# An antibody Fv against a hydrogenase maturation protease

The target is a hydrogenase maturation protease from Campylobacterales, possibly a single domain: MRVIIGYGNELRGEDAFGVDTIKKLQKLCLKNTKLISMHQLTPEIVLELLEADEIIFIDACYNEKNHYALACSLTEQNTSNLSHHISPKTIIHMLKSLYANEPKFFIYSMMSKNFDEIEDIKRYNECVDSVAEKLAPKVDKAIFG

The starting binder is an antibody Fv: VH: QVQLQESGPGLVKPSETLSLTCTVSGFSVSDNYMHWVRQAPGKGLEWLGVIGPSGGTIYNTPFTSRLTISVDTSKNQFSLKLSSVTAADTAVYYCARSENSVLDHWGQGTLVTVSS VL: EIVLTQSPDFQSVTPKEKVTITCRASQSVINYLHWYQQKPDQSPKLLIKHASTLESGIPSRFSGSGSGTDFTLTINSLEAEDAATYYCQQSFLYPLTFGQGTKLEIK

The predicted pose of the binder on its target:
């Protein structure tokens, strides 16, 4: 099972990126995929990951120079310049050391300089769509409308 | 108007199974992280375990062989069963809900005495 | 398992004084440290979450500070109704753990 976790503060402009990307993914019929939105990562999420084979983390990261750049990383990095949150690395470490589960994981981050508003809605939405498209190839397009 | 209420027998004999139910209102038990915490008379708080929305559980290490936490979605309840009880299991038992791993809502607690 | 050690275990305090209670973790919990108040014969009540965020409805005389391993709960201008036992709790790693408690009494 693949689990995709988007996190950030929906009330702080572009910090909503992870949550907004989950909203986009929810409109798709993804096979064998669980979607989770959160304000911030917490240890409780481990309860949802005990049988995961692959975990995708999606967030926004402060960067004044590379606004709207997308990064996909295997290295655990702080996802916010505020550094007040448990990291994806800590979550993965807990799964390995406490529950003998070693899932594959990836971290998708959008670089942002504006956590008060969405500065360029077209570019922001292109970032959301880009991440959603990269994660969607495992989906039969069976959305009926 | 979030409310949690523990119920169950106040007296349990040694070696038997302690069984408690928490009835929840104001939110769905199946969408939340639900915990049991106990407090022996005159002592501090002891976390017992948690059940999450996916039915996954984590139990405190001393209880892994004796404790079962389960959910009844149709009644909006979750329960605790603690097998092979002794006098050391005498305590007030609390159910609680967490948000972001913070126990923000608690039941009133119910005293369970383990005695012959 | 993360051990939380509170200090003091007990304190007798005069009304309107400032009270400081400390909680030390055996390893870093970042800011995943929370404070609860428990009055006699009552369930615990959340006061402070994530080291320093005051829970809605809690009087502003309560405040929390610290990060990593050293945390402090402060009551500015103690009131009679604050006589209670105070617990810190970490949510950084399972199992969740509590400090041993600090009992405050009014002189």
């Amino acid at each position: 099972m693949r689990v995709i976790i988007g996190y950030g503060n929906e009330l702080r402009g572009e910090d909503a990126f992870g949550v907004d990307t989950i909203k986009k993914l929810q409109k798709l019929c993804l096979k064998n995929t669980k979607l989770i939105s959160m304000h911030q990562l917490t240890p409780e999420i481990v309860l949802e990951l005990l049988e995961a084979d692959e975990i995708i983390f999606i967030d926004a990261c402060y960067n004044e120079k590379n606004h709207y750049a997308l990064a996909c990383s295997l290295t655990e990095q702080n996802t916010s310049n505020l550094s007040h949150h448990i990291s994806p690395k800590t979550i993965i470490h807990m799964l390995k050391s406490l529950y003998a589960n070693e899932p594959k994981f990836f971290i998708y981050s959008m670089m942002s300089k504006n956590f008060d508003e969405i500065e360029d809605i077209k570019r922001y939405n292109e970032c959301v769509d880009s991440v959603a498209e990269k994660l969607a190839p495992k989906v039969d397009k069976a959305i009926f409308g | 108007q979030v409310q949690l209420q523990e119920s169950g027998p106040g007296l349990v004999k040694p070696s038997e199974t302690l069984s408690l139910t928490c009835t929840v209102s104001g939110f769905s038990v199946s969408d939340n992280y639900m915990h049991w915490v106990r407090q022996a008379p005159g002592k501090g708080l002891e976390w017992l375990g948690v059940i999450g929305p996916s039915g996954g559980t984590i139990y405190n290490t001393p209880f892994t062989s004796r404790l079962t936490i389960s959910v009844d979605t149709s009644k909006n309840q979750f329960s605790l069963k603690l097998s092979s009880v002794t006098a050391a299991d005498t305590a007030v038992y609390y159910c609680a809900r967490s948000e972001n791993s913070v126990l923000d809502h608690w039941g009133q607690g119910t005293l369970v005495t383990v005695s012959s | 398992e993360i051990v939380l050690t509170q200090s003091p275990d007990f304190q007798s305090v005069t009304p309107k004084e400032k009270v400081t209670i400390t909680c030390r973790a055996s390893q870093s919990v970042i800011n995943y440290l929370h404070w609860y108040q428990q009055k006699p014969d009552q369930s615990p009540k959340l006061l402070i979450k994530h080291a320093s965020t005051l829970e809605s409805g809690i009087p502003s005389r309560f405040s929390g500070s610290g990060s990593g391993t050293d945390f402090t709960l402060t009551i500015n201008s103690l009131e009679a109704e604050d006589a209670a036992t105070y617990y810190c709790q970490q949510s950084f790693l399972y199992p969740l753990t509590f400090g041993q408690g600090t009992k405050l009494e009014i002189k």

The site centers on the target's helical stretch from Pro43 to Glu48, where acidic Glu44 and Glu48 accompany hydrophobic Val46 and Leu47. Around it lie target loop residues Gln40 to Thr42 and His84 to Ile86, and helical Thr90, Met94, Leu98 and Tyr99.

Numbering runs sequentially along each chain, following no antibody scheme. All structures and binding outcomes here are computed, not measured.

## Heavy-chain CDR3 and the light-chain loops

The first step puts aspartate in place of heavy-chain Ser101 and threonine in place of light-chain Ile30. The serine rests against target Glu44 and makes a backbone hydrogen bond to it; the isoleucine lies against target His84 and His85. This variant should bind far less tightly than the reference, meaning the best design so far, here the starting one. No reliable pose emerges. Repulsion between aspartate and Glu44 is plausible, but the two mutations cannot be separated.

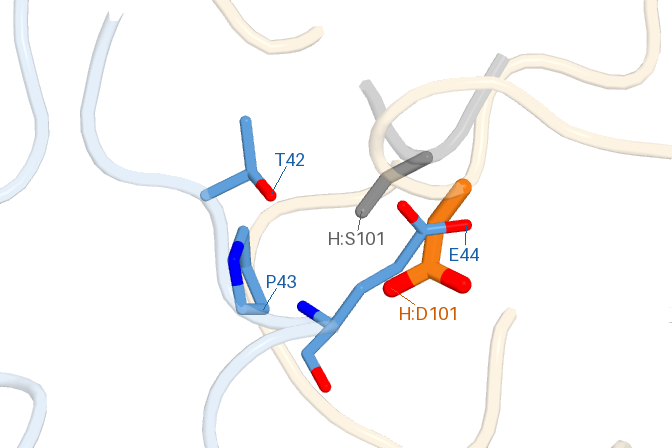
Aspartate in place of heavy-chain Ser101, laid onto the earlier pose beside target Thr42, Pro43 and Glu44, with the old side chain gray, the new orange and the target blue. Here and below, any dashes link polar atoms that lie close in one sampled model; the text follows the consensus of the predictions, so the two can differ.

Next comes aspartate in place of light-chain Asn31, which grazes target His84. In predicted binding, this leaves the binder on par with the reference, so asparagine stays. The aspartate only brushes target Gln40 and His84, probably too lightly for its charge to matter.

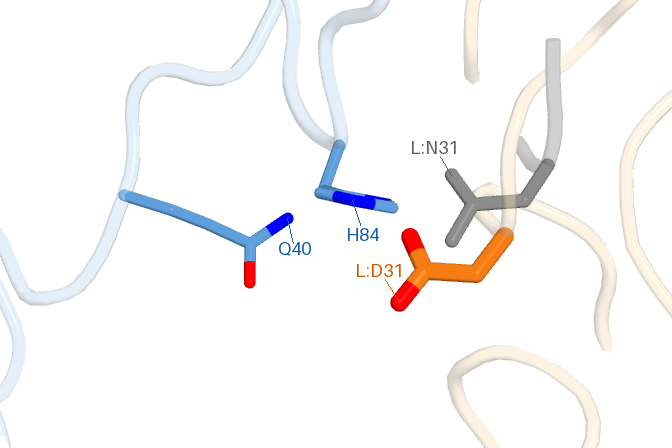
Aspartate in place of light-chain Asn31, near target Gln40 and His84.

Proline goes in place of light-chain Tyr94, which sits against target Pro43 and Glu44. Carrying it, the binder is expected to attach about as firmly, and the reference stands. Proline contacts target Pro43 and Met94, apparently trading one modest packing arrangement for another.

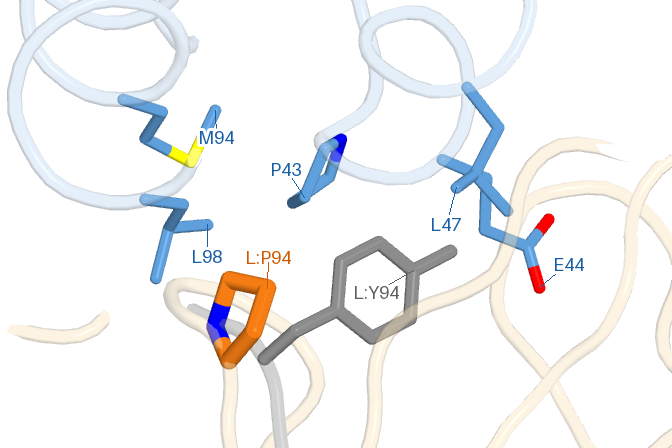
Proline in place of light-chain Tyr94, with target Pro43, Glu44 and Met94.

## Around target Leu47 and Glu48

The next step tries leucine in place of heavy-chain Pro53, which scarcely reaches target Glu48. Predicted binding goes up, and this becomes the reference. Leucine packs against Glu48 and makes a backbone hydrogen bond to it. Proline has no amide hydrogen, so replacing it likely supplies a donor for the carboxylate.

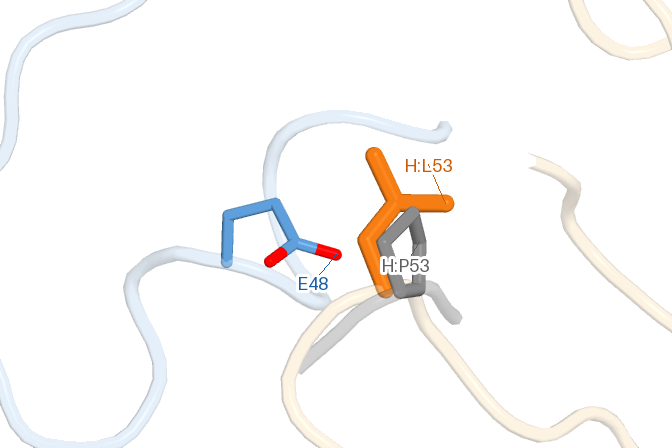
Leucine in place of heavy-chain Pro53, beside target Glu48.

Glycine in place of heavy-chain Ser30 comes with leucine in place of heavy-chain Met34; neither original residue touches the target consistently. With both, the modelled binder appears to bind about as tightly, and neither is kept. The replacements also make no lasting contact, which probably explains the indifference.

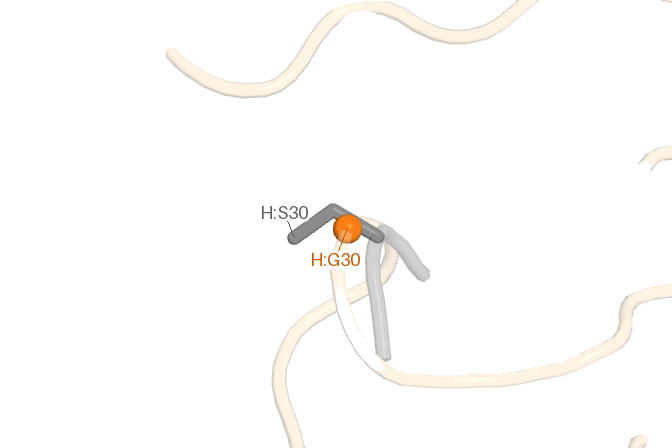
Glycine in place of heavy-chain Ser30, with no target residue close enough to draw.

Tyrosine goes in place of heavy-chain Gly52, which skims target Leu47 and Glu48. The computed outcome is a decline in binding, so glycine stays. The ring packs against both, and some contacts form elsewhere, but heavy-chain Leu53 and Ser54 lose their hydrogen bonds to Glu48. The bulk seems to dislodge the loop from that carboxylate.

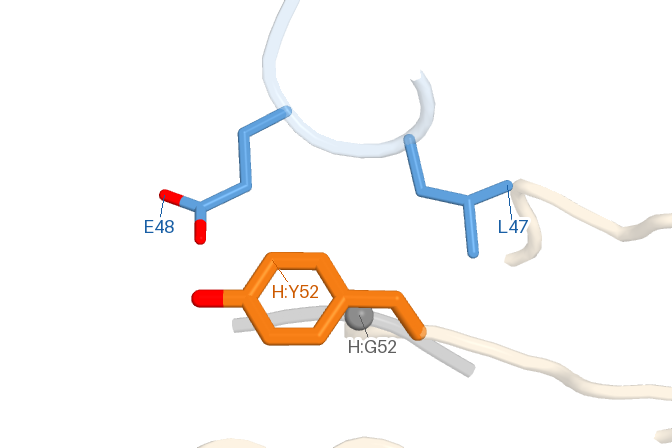
Tyrosine in place of heavy-chain Gly52, beside target Leu47 and Glu48.

The following step pairs valine in place of heavy-chain Ile58 with phenylalanine in place of light-chain Tyr94. The isoleucine contacts target Leu47 and Tyr99; in this reference, the tyrosine only grazes target Pro43, Glu44, Leu47 and Leu98. The variant should bind more tightly, and both mutations carry forward. Valine keeps isoleucine's partners, phenylalanine settles against target Pro43, Glu44 and Leu98, and heavy-chain His35 gains a hydrogen bond to Glu44. Shedding the hydroxyl may suit this largely nonpolar patch, though neither mutation can be credited alone.

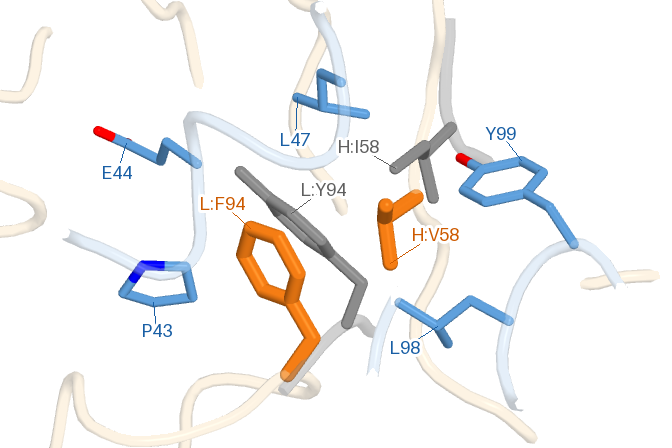
Phenylalanine in place of light-chain Tyr94 and valine in place of heavy-chain Ile58, with target Pro43, Glu44, Leu47, Leu98 and Tyr99.

Leucine in place of heavy-chain Met34, which still lacks a stable target contact, now comes alone. For binding, the prediction puts it level with the reference, and methionine stays. Leucine likewise fails to engage the target, so either residue seems to serve.

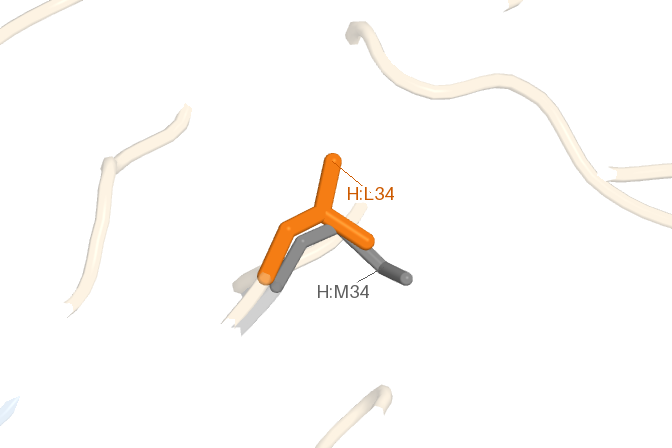
Leucine in place of heavy-chain Met34, with no target residue near enough to show.

Glycine in place of heavy-chain Thr57 accompanies asparagine in place of light-chain Phe94. The threonine makes a backbone hydrogen bond to target Tyr99, while the phenylalanine meets target Pro43, Glu44 and Leu98. Carrying both, the binder is predicted to attach far less firmly, and the pair is dropped. The complex cannot be placed with confidence. A small polar amide may forfeit the packing that tyrosine, proline and phenylalanine all offer, or glycine may loosen its loop.

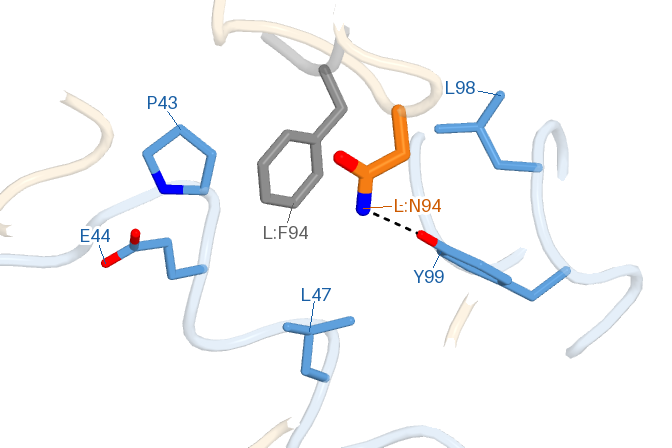
Asparagine in place of light-chain Phe94, with target Pro43, Glu44 and Leu98.

Then comes glutamine in place of heavy-chain Gly52, still in glancing contact with target Leu47 and Glu48. Modelled binding goes down sharply, and the reference holds. Glutamine leans on Leu47, but heavy-chain Leu53 loses its packing and hydrogen bond with Glu48. Tyrosine did the same, suggesting that size is the trouble.

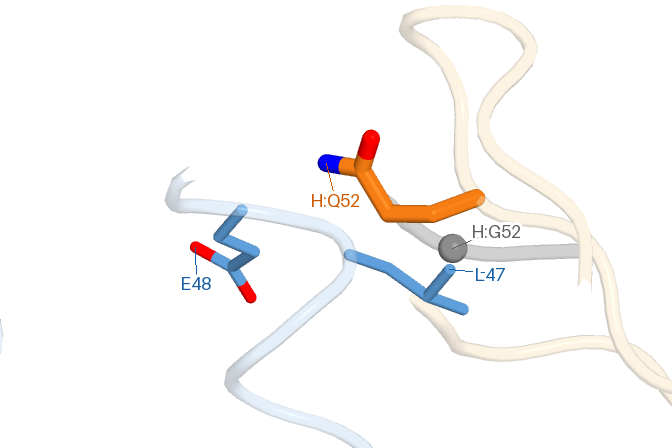
Glutamine in place of heavy-chain Gly52, beside target Leu47 and Glu48.

## Around target Glu44 and Ile86

Leucine goes in place of heavy-chain Ser98, which hydrogen-bonds to target Glu44. With it, the modelled binder appears to bind more tightly and becomes the reference. Leucine packs against Glu44, while heavy-chain His35 loses its bond there and heavy-chain Thr57 and Val58 release target Tyr99. In exchange, heavy-chain Asn100 hydrogen-bonds to target Gln40, and light-chain Asn31 and Tyr32 meet target His84 and Pro43, respectively. Losing bonds to a carboxylate would ordinarily cost something, so the gain may reflect this wider resettling.

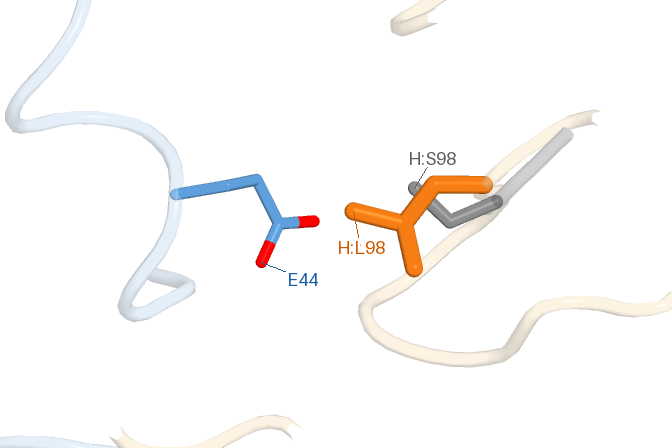
Leucine in place of heavy-chain Ser98, beside target Glu44.

The next step combines alanine in place of heavy-chain Tyr33 with tyrosine in place of light-chain Phe94. Tyr33 spans target Glu44, Leu47 and Glu48, hydrogen-bonding to the last; Phe94 now lies against target Glu44, Val46 and Leu47. The predicted outcome is a steep decline in binding, and neither is kept. Alanine hardly reaches Leu47, whereas the new tyrosine contacts target Glu44, Val46 and Leu98. Losing the Tyr33 side chain is the likelier cause, although no variant isolates it.

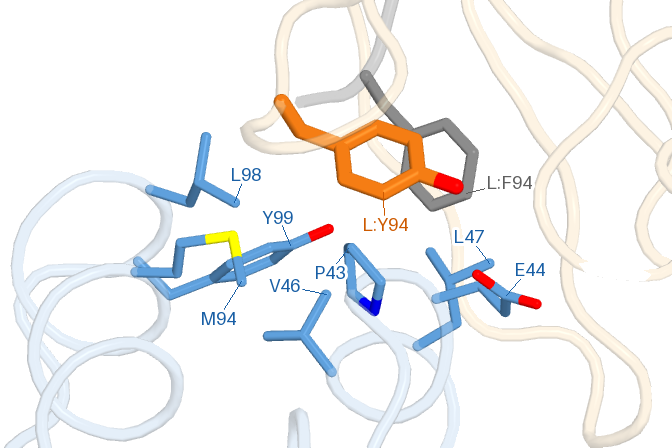
Tyrosine in place of light-chain Phe94, with target Glu44, Val46, Leu47 and Leu98.

Leucine is tried in place of light-chain Phe92, which covers target Ile86, Thr90 and Met94. This variant should bind less tightly than the reference, so phenylalanine stays. Leucine contacts target Pro43 instead, presumably lacking the breadth to bridge the original patch.

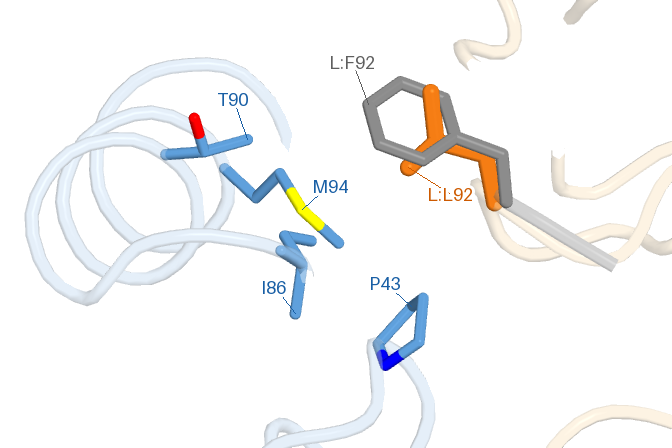
Leucine in place of light-chain Phe92, with target Pro43, Ile86, Thr90 and Met94.

Next door, asparagine goes in place of light-chain Ser91, which just brushes target Pro43. In predicted binding, the result is far inferior to the reference and is set aside. Asparagine only grazes target Thr42, Pro43 and Ile86. Despite some gains elsewhere, heavy-chain Tyr33 leaves target Leu47, heavy-chain Asn100 releases target Gln40, and heavy-chain Ser101 loses its backbone bond to target Glu44. The larger side chain may shift how the Fv sits.

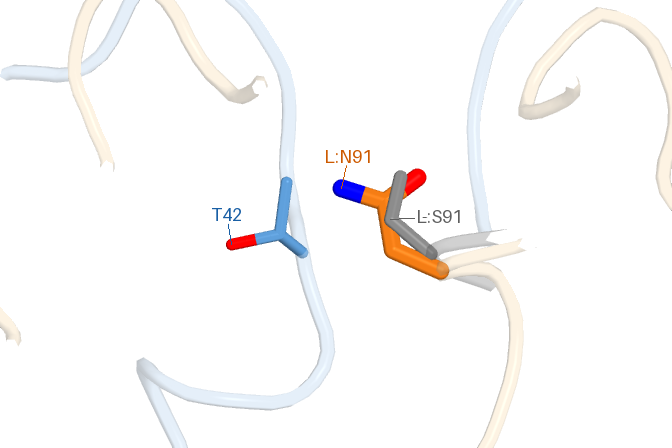
Asparagine in place of light-chain Ser91 near target Thr42, with the old binder laid onto the new pose.

Histidine goes in place of heavy-chain Ser101, which now hydrogen-bonds to target Glu44 through both backbone and side chain. Carrying it, the binder is expected to attach much less firmly, and serine stays. Histidine contacts target Thr42 and still bonds to Glu44, but the backbone bond disappears, as do the bonds from heavy-chain Asn100 to target Gln40 and from light-chain Tyr32 to target Ile86. The position seems to need a small side chain, which would also fit the aspartate result.

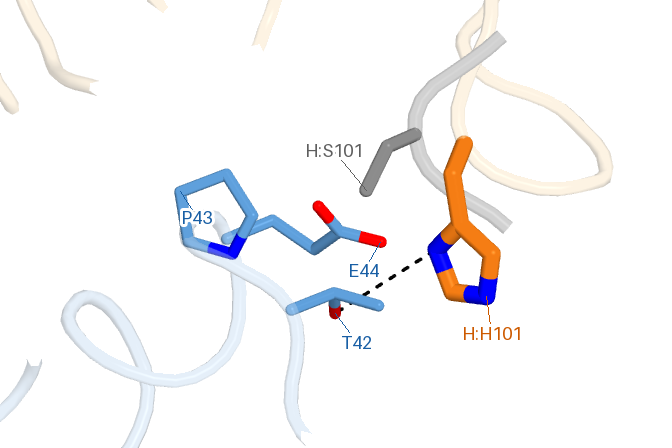
Histidine in place of heavy-chain Ser101, beside target Thr42, Pro43 and Glu44.

## The whole interface

The best design has leucine in place of heavy-chain Pro53 and Ser98, valine in place of heavy-chain Ile58, and phenylalanine in place of light-chain Tyr94. It is predicted to bind far better than the start, with a confidently modelled interface.

Its sequence is: VH: QVQLQESGPGLVKPSETLSLTCTVSGFSVSDNYMHWVRQAPGKGLEWLGVIGLSGGTVYNTPFTSRLTISVDTSKNQFSLKLSSVTAADTAVYYCARLENSVLDHWGQGTLVTVSS VL: EIVLTQSPDFQSVTPKEKVTITCRASQSVINYLHWYQQKPDQSPKLLIKHASTLESGIPSRFSGSGSGTDFTLTINSLEAEDAATYYCQQSFLFPLTFGQGTKLEIK

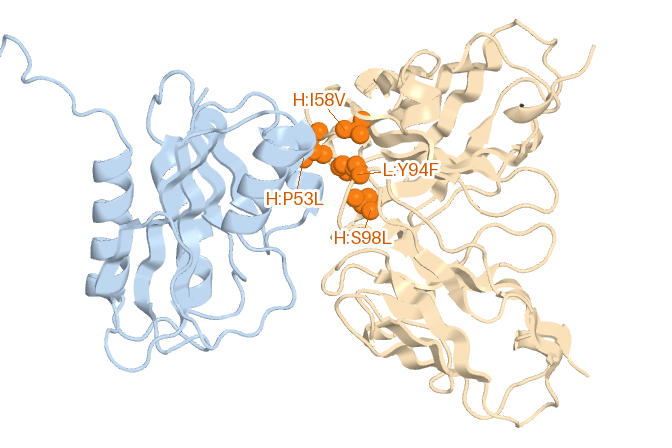
The final complex, with the target pale blue, the binder pale orange and side chains that differ from the start as orange spheres.

The predictions favor neutral hydrogen-bond donors and close packing around the target's glutamates. On the heavy chain, Tyr33, Ser54 and the Leu53 backbone hold target Glu48, while small Ser101 bonds to target Glu44 with the binder's Leu98 packed alongside.

They also favor nonpolar cover for the neighboring surface: heavy-chain Val50 and Val58 on target Leu47, light-chain Phe94 on target Val46 and Leu47, and light-chain Tyr32, Phe92 and Leu93 across the target's Ile86 and Met94 patch.

They disfavor added bulk at heavy-chain Gly52 and Ser101 or light-chain Ser91, and losing the ring of light-chain Phe92. On the weaker evidence of paired mutations, they also argue against trimming heavy-chain Tyr33, an acid at heavy-chain position 101, and a small polar residue at light-chain position 94.